The starting design is an 81-residue helical minibinder, and its target is a DUF1579 domain-containing protein.

Target sequence: MCRIIYRLVVALVLAGTTVTAHKAAHADESQSFLTQEERRNLLVGTWFGETPPTDGGRIQWVVHWKKDGTYSIQFRIYAPDGRTRAHMETGIWGVSGPVYFSATQGWRQGDQMVGTDTAKARFYDAYEILTLKPKLFEYRHYVTGTSYRVRKVRNGFTFPK

Starting binder: MDENELFTAKEIFEMIEEEFGDFYPKKKLKVAFLAFFKEKGKNKLTLKEVEELVQEMLHFLVKHPPYSPEELAEIFKRQFR

The predicted pose of the binder on its target:
């Protein structure tokens, strides 16, 4: 059985028992001093996220946020026995105040990129920015409440075997 | 396979279960499949339409990984109605 434990990992990190109030205030202050352009520039690059290890399957992803306002994201989905399946999407993204947002505009089908039906609302997503630092980005989907955590990696980063 | 060949819901879900059944629980796949199949508004789909449906399912499943089949069914009742 594959379980995605984003909530547990984010809760453990964000709810840190030692200096929770001080850490939360520090993170808010760091983020609040950045201009919109500065926040956007921090995100430009290659970032890696994954669900925590569990009894079975997991998901890993690499997102490339580009300066031109486009992104690509590659998912690797694991079966319990370690087999993997890829999924790849492209779209546009931006930052506005405390919000990171995206519109999914395409996905890979076979060897081709296929456009999404951008008239459909489900391809538009907005997230509250929880933490934004040069190497760490945490964000939470406004509708679902799912939290994500990614770390900045080299542009040549490849999925671990 | 003929580009004009049409596939029933049963045939399509069998394809989905064969390809993805080791990566996602069957109940989770079925809830997502039924929602996206119903949205197509047809009783049969071409292979190209099946491929699109599968990609829409994957997009949703990777965006909502923590939800159980029951939670997904509730989300679909509200978002696709």
């Amino acid at each position: 059985m594959c379980r995605i434990i984003y909530r547990l990992v984010v809760a453990l990190v964000l709810a840190g028992t030692t200096v929770t109030a001080h850490k939360a205030a520090h993170a808010d202050e760091s983020q609040s001093f950045l201009t919109q352009e500065e926040r956007r520039n921090l995100l430009v690059g290659t970032w890696f996220g994954e669900t925590p290890p569990t009894d079975g399957g997991r998901i890993q992803w690499v997102v490339h946020w580009k300066k031109d306002g486009t992104y690509s994201i590659q998912f690797r989905i694991y079966a319990p026995d370690g087999r993997t399946r890829a999924h790849m999407e492209t779209g546009i993204w931006g930052v506005s105040g405390p919000v990171y947002f995206s519109a999914t505009q395409g996905w890979r089908q076979g060897d081709q990129m296929v456009g999404t039906d951008t008239a459909k609302a489900r391809f538009y997503d907005a997230y509250e920015i929880l933490t934004l630092k040069p190497k760490l980005f945490e964000y939470r989907h406004y509708v679902t409440g799912t939290s994500y955590r990614v770390r900045k990696v080299r542009n040549g980063f490849t999925f671990p075997k | 396979m003929d580009e004009n060949e049409l596939f029933t819901a049963k045939e399509i879900f069998e394809m989905i279960e064969e390809e993805f059944g080791d990566f996602y629980p069957k109940k989770k796949l079925k809830v997502a499949f039924l929602a996206f199949f119903k949205e197509k508004g047809k009783n049969k789909l071409t292979l190209k339409e099946v491929e699109e449906l599968v990609q829409e399912m994957l997009h949703f499943l990777v965006k909502h990984p923590p939800y159980s089949p029951e939670e997904l069914a509730e989300i679909f009742k509200r978002q696709f109605r």

The binder's third helix lies across the target's strands, with Leu58, His59 and Val62 facing them. From the first helix, Phe23 rests among target residues including Ile77, Tyr78 and Arg85. Acidic binder side chains pair with the target's Arg83, Arg85, Lys120 and Arg122, while the loop after the third helix reaches target Thr144 and Thr146.

All structures and outcomes here are computed, so experiments might tell a different story. Each variant is compared with the parent sequence, the best design so far, and its mutations carry forward only if it does better.

## F23Q and E56A

This variant is predicted to bind less tightly than the starting design. It gives up Phe23's broad aromatic contact and Glu56's salt bridges to target Lys120 and Arg122. No reliable bound arrangement emerges, and either loss could be responsible.

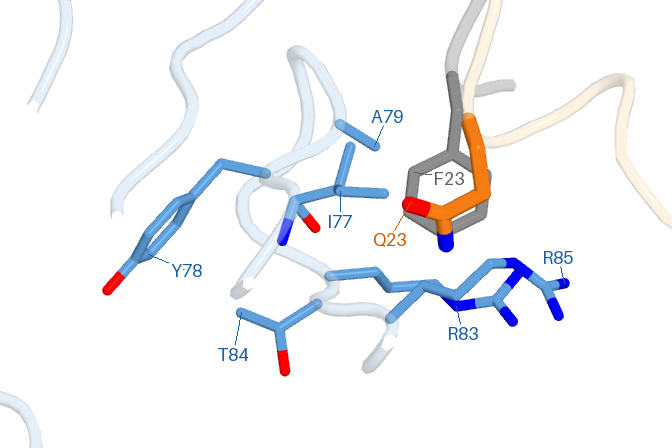
F23Q near target Ile77, Tyr78 and Arg85, with the old side chain gray, the new one orange and target residues blue. Dashes in these pictures mark polar contacts in a single prediction; the text counts only contacts that most of the models share.

## E56N and H64N

This change seems to help predicted binding greatly, and the variant becomes the parent sequence. Glu56 lay against target Trp107 and paired with Lys120 and Arg122; neutral Asn56 hydrogen-bonds to Arg122 instead. Asn64 only grazes target Thr144, where His64 rested, and Thr146. These lighter contacts do not explain so large a gain.

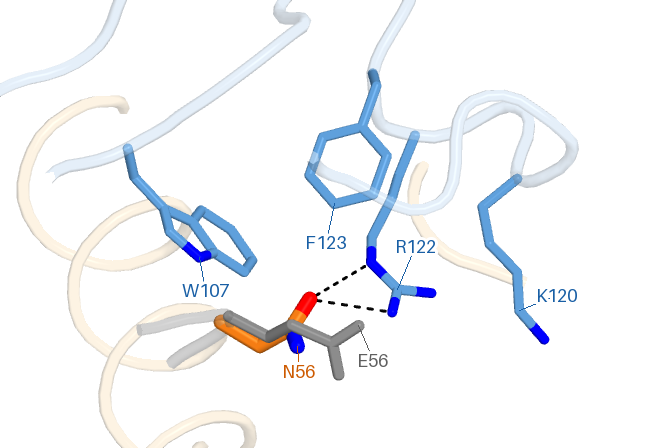
E56N beside target Trp107, Lys120 and Arg122.

## F36T and E39Y

The second helix takes F36T and E39Y, and the computed outcome is a steep decline. Binder Phe36 and Glu39 held target Arg122 through packing and a salt bridge. The variant cannot be placed with confidence, perhaps because an aromatic face and a nearby negative charge suit that arginine.

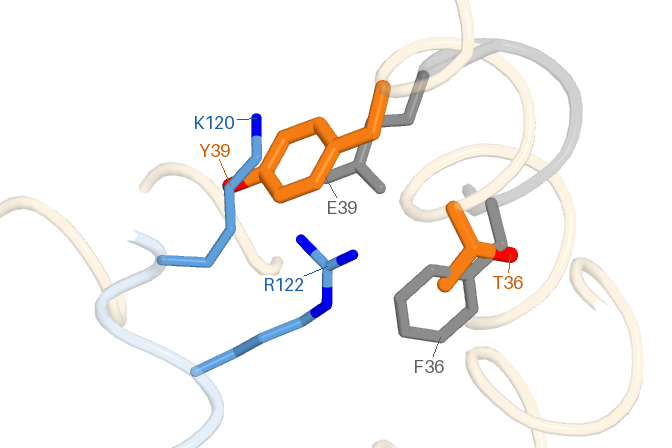
F36T and E39Y near target Lys120 and Arg122.

## F36Y and V62D

Put simply, F36Y with V62D makes the modelled binder stick far less tightly. Its position becomes uncertain. Tyr36 adds only a hydroxyl to the ring that met target Arg122, whereas Asp62 puts a charge where valine touched target Phe75, Ile77 and His87. Burying that charge is the likelier problem.

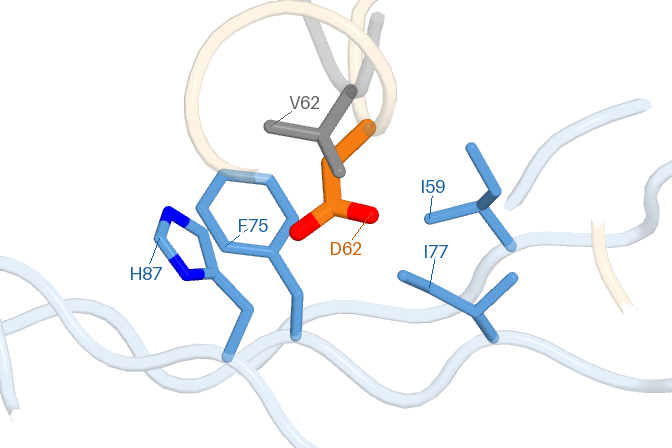
V62D overlaid on the parent's pose, near target Phe75, Ile77 and His87.

## Q55N and Y67K

This variant is expected to bind more tightly, and both mutations are kept. The shorter Asn55 preserves glutamine's contact with target Trp107 and its bond to the Arg108 backbone, while exchanging a hydrogen bond to His87 for one to Gln109. Lys67 still bonds to the target's Thr144 backbone but drops tyrosine's contacts with Thr146. The smaller amide may fit better, though neither mutation is tested alone.

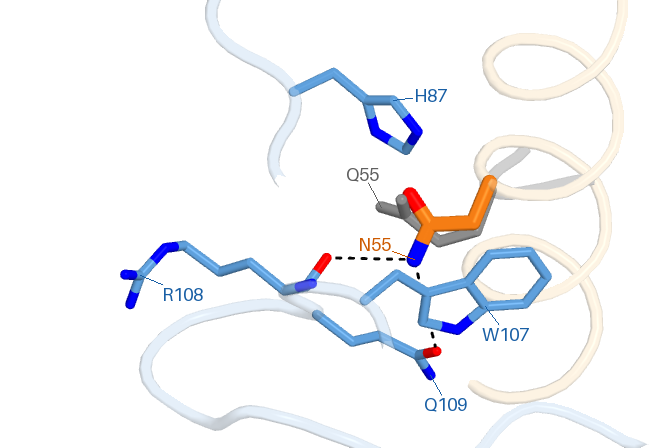
Q55N among target His87, Trp107, Arg108 and Gln109.

## F20D and Q79Y

The F20D and Q79Y change appears to hurt badly in the prediction, leaving no dependable complex. In the parent, Phe20 leans on target Arg85, and Gln79 hydrogen-bonds to target Asp125 and His141. Aspartate offers little packing surface, and tyrosine may be too bulky to replace the amide.

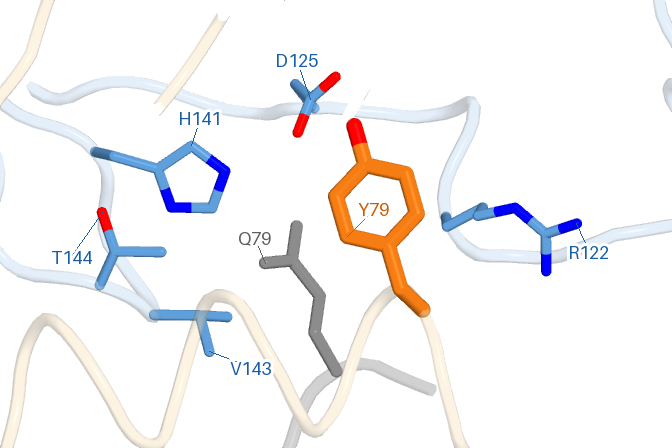
Q79Y overlaid on the parent's pose, near target Asp125 and His141.

## E51D and L61R

With E51D and L61R in the third helix, the outcome is a sharp fall in predicted binding. Glu51 touched target Gln109, and Leu61 only brushed target Ile59. A charged arginine may be unwelcome beside that hydrophobic residue, but there is no trustworthy structure to check.

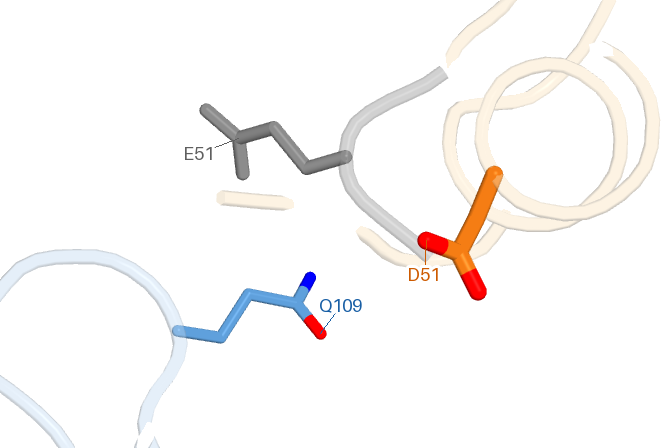
E51D overlaid on the parent's pose, beside target Gln109.

## L58S and K63Y

In short, L58S with K63Y makes predicted binding much weaker. Serine is probably too small to cover target His87 as Leu58 did, and tyrosine cannot reproduce Lys63's salt bridge to target Asp125. Where the new side chains would sit is unresolved.

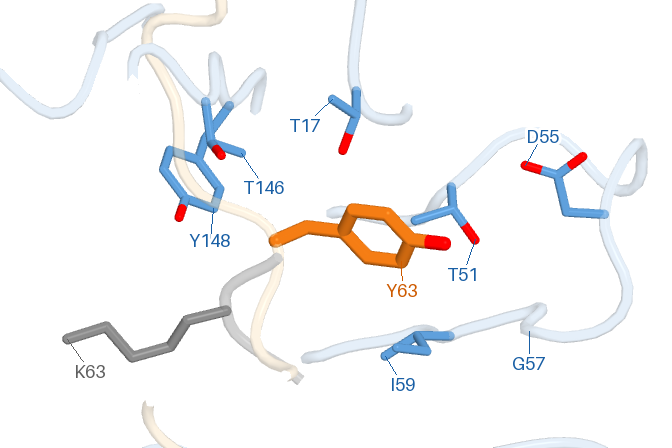
K63Y overlaid on the parent's pose, near target Ile59, Thr146 and Tyr148.

## F23Q and N64Y

This variant is computed to bind far less tightly, with no convincing placement. It removes both the Phe23 ring and Asn64, which by now hydrogen-bonds to target Thr146. A second setback involving F23Q suggests that the ring matters, although another mutation accompanies it each time.

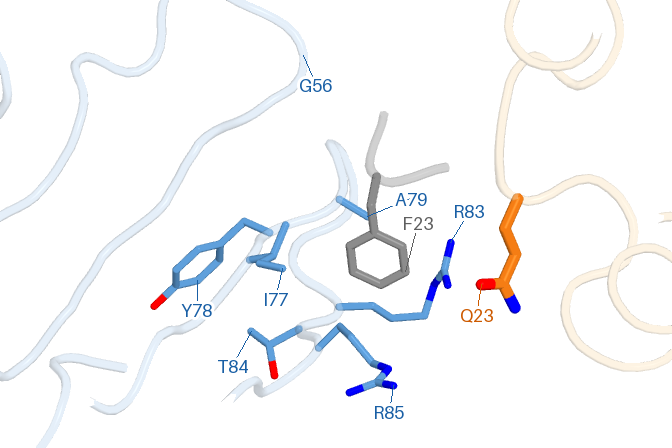
F23Q overlaid on the parent's pose, near target Ile77, Tyr78 and Arg85.

## K63R and P66E

This change seems to help modelled binding, giving a new parent sequence. Arg63 forms a salt bridge with target Glu89, where lysine paired with Asp125, and keeps its backbone bond to target Tyr148. Glu66 replaces proline's packing against target Thr146 with a hydrogen bond. Elsewhere, binder Glu39 gains a salt bridge to target Lys120. Arginine's longer reach may contribute, but the credit belongs to the pair.

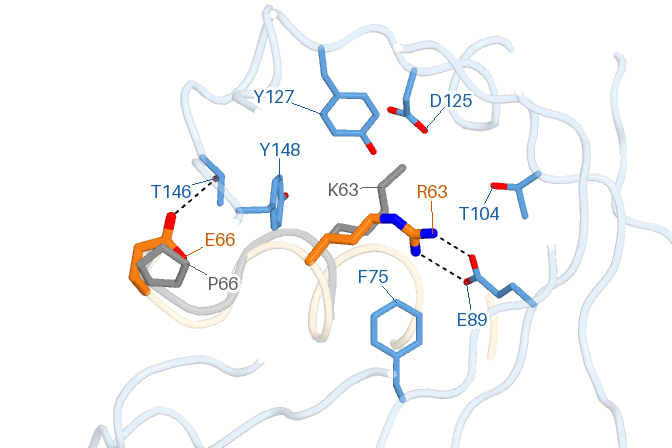
K63R and P66E with target Glu89, Asp125, Thr146 and Tyr148.

## F20W and E52A

The binder receives F20W and E52A, and predicted binding is essentially unchanged. The larger Trp20 keeps target Arg85 and also reaches Ile77, while position 52 remains marginal. Binder Glu39 loses target Lys120 and binder Glu66 loses its hydrogen bond, possibly offsetting the extra packing.

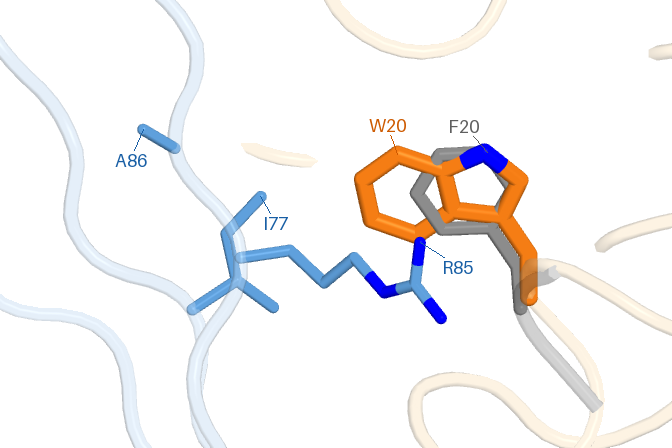
F20W beside target Ile77 and Arg85.

## F20W and D22K

Put simply, F20W with D22K leaves the modelled binder sticking about as before. Trp20 again reaches target Ile77. Lys22 still lies against target Arg83 but loses aspartate's salt bridge, so that bridge is perhaps dispensable, or the tryptophan compensates.

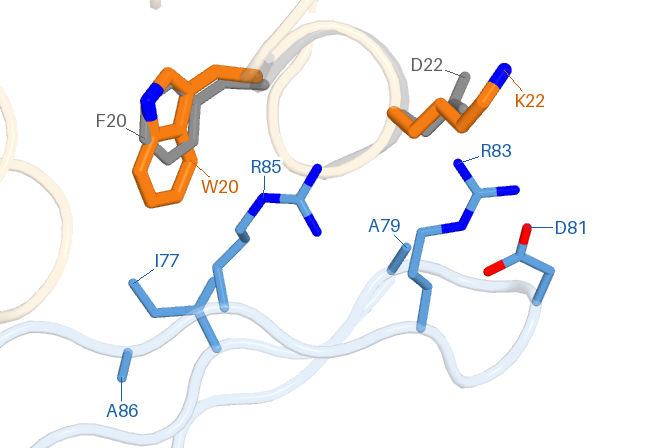
D22K and F20W near target Ile77, Arg83 and Arg85.

## N56D and N64G

This variant is predicted to bind far less tightly than its parent. Asp56 stays against target Trp107 and turns the hydrogen bond with Arg122 into a salt bridge. Gly64 loses the bond to target Thr146 and may loosen the loop. Together with the earlier gain at these positions, this suggests that at least one asparagine is important.

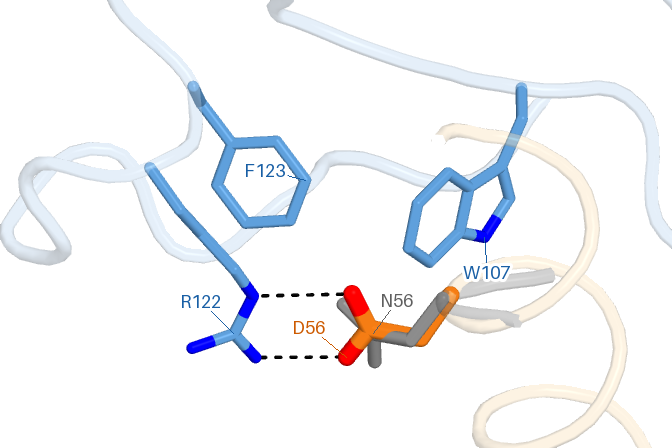
N56D beside target Trp107 and Arg122.

## E19D and E52V

The E19D and E52V change seems to do little to computed binding. Shorter Asp19 trades packing and a salt bridge with target Arg85 for a backbone hydrogen bond. Val52, like glutamate, hardly meets the target. New contacts from binder Pro25 and Lys28 to target Asp55 may balance the trade.

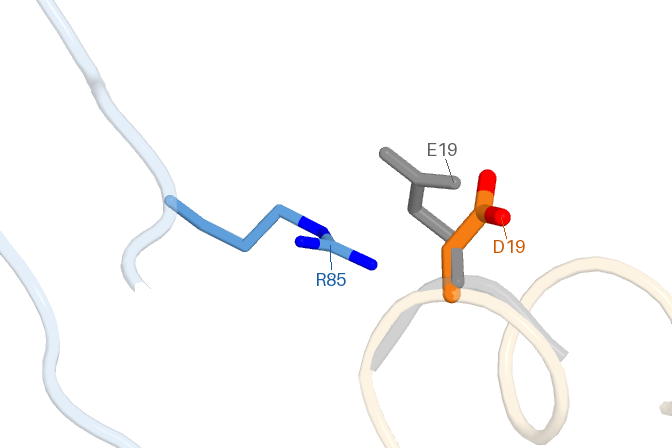
E19D beside target Arg85.

## K26E and F60I

Next come K26E and F60I, and the expected outcome is no real change. Position 26 has no lasting target contact with either charge. Ile60 loses phenylalanine's contact with target Arg122, while binder His59 gains a bond to that residue's backbone. The ring at 60 appears optional.

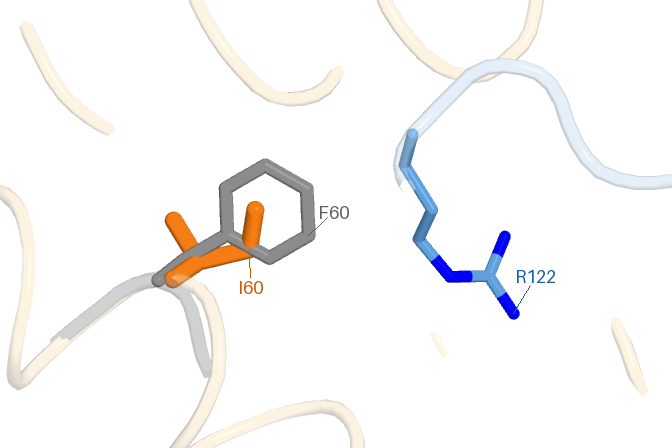
F60I near target Arg122.

## E51N and N55W

In plain terms, E51N with N55W loosens the predicted grip. Asn51 largely withdraws from target Gln109. Trp55 lies against target His87, Trp107 and Gln109 but lacks asparagine's bond to the Arg108 backbone, so added bulk may be a poor substitute for a well-placed amide.

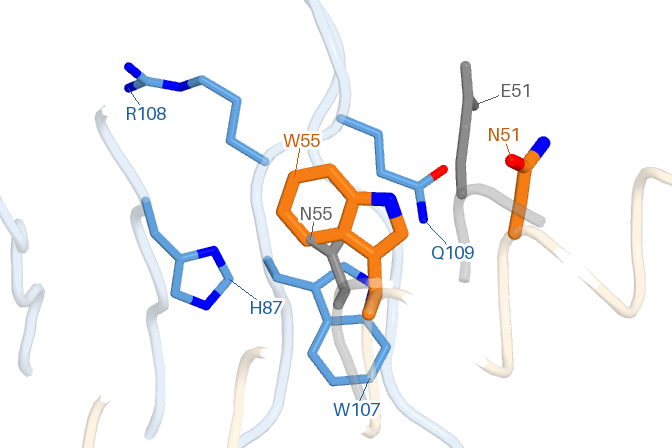
N55W and E51N with target His87, Trp107, Arg108 and Gln109.

## F36A and E66Y

This variant is modelled as binding less tightly. Ala36 cannot reach target Arg122 as phenylalanine did. Tyr66 abandons the hydrogen bond to target Thr146 and settles against Thr51, Pro52 and Thr54, which apparently does not make up for the losses.

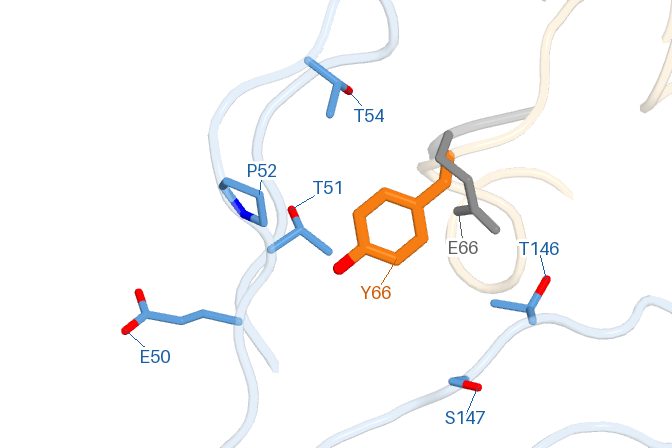
E66Y near target Thr51, Pro52, Thr54 and Thr146.

## Y24W and R63L

This change seems to hurt predicted binding. Trp24 touches target Ile77 just as tyrosine did. Leu63 keeps the backbone bond to target Tyr148 and meets Phe75, but forfeits the salt bridge with Glu89. Leaving that acid without its positive partner is a plausible cause.

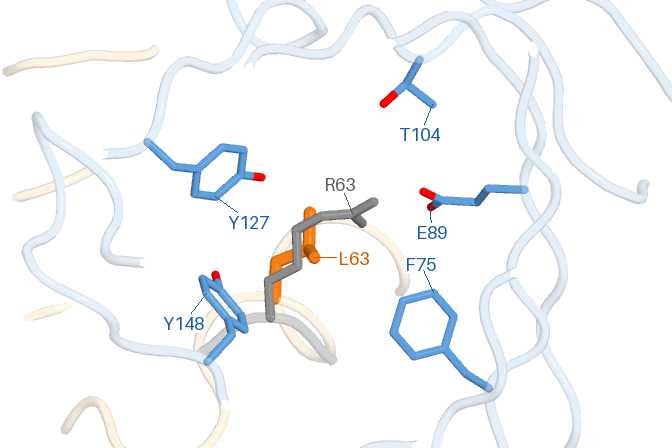
R63L with target Phe75, Glu89 and Tyr148.

## What the predictions favor

The best design carries Q55N, E56N, K63R, H64N, P66E and Y67K. It is predicted to bind far better than the start, with a confidently modelled interface.

Final binder: MDENELFTAKEIFEMIEEEFGDFYPKKKLKVAFLAFFKEKGKNKLTLKEVEELVNNMLHFLVRNPEKSPEELAEIFKRQFR

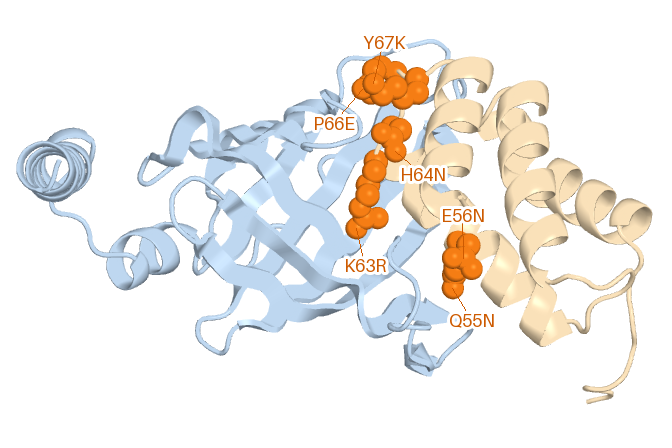
The final complex, with the target pale blue, the binder pale orange and side chains that differ from the start as orange spheres.

Because mutations come in pairs, preferences at single positions are inferences. The predictions favor hydrophobic binder residues over the target's strands: aromatic Phe23 by Ile77 and Tyr78, Val62 against Phe75 and Ile77, and Leu58 on His87. Binder His59, never mutated, bonds to target Glu89. Position 63 seems to want a positive charge for target Glu89 or Asp125, while target Arg122 suits the binder's aromatic Phe36 and acidic Glu39.

Around these, the predictions favor small neutral amides at binder positions 55, 56 and 64, hydrogen-bonding to the target's Arg108 backbone, Arg122 and Thr146. Polar Glu66 and Lys67 on the binder loop engage target Thr146 and Thr144. Binder positions 19, 22, 26, 52 and 60 tolerate the substitutions tried, and position 20 accepts a larger ring.

The models argue against putting charge into the hydrophobic patch, removing the rings at binder positions 20, 23 or 36, and replacing hydrogen-bonding side chains with bulky aromatics.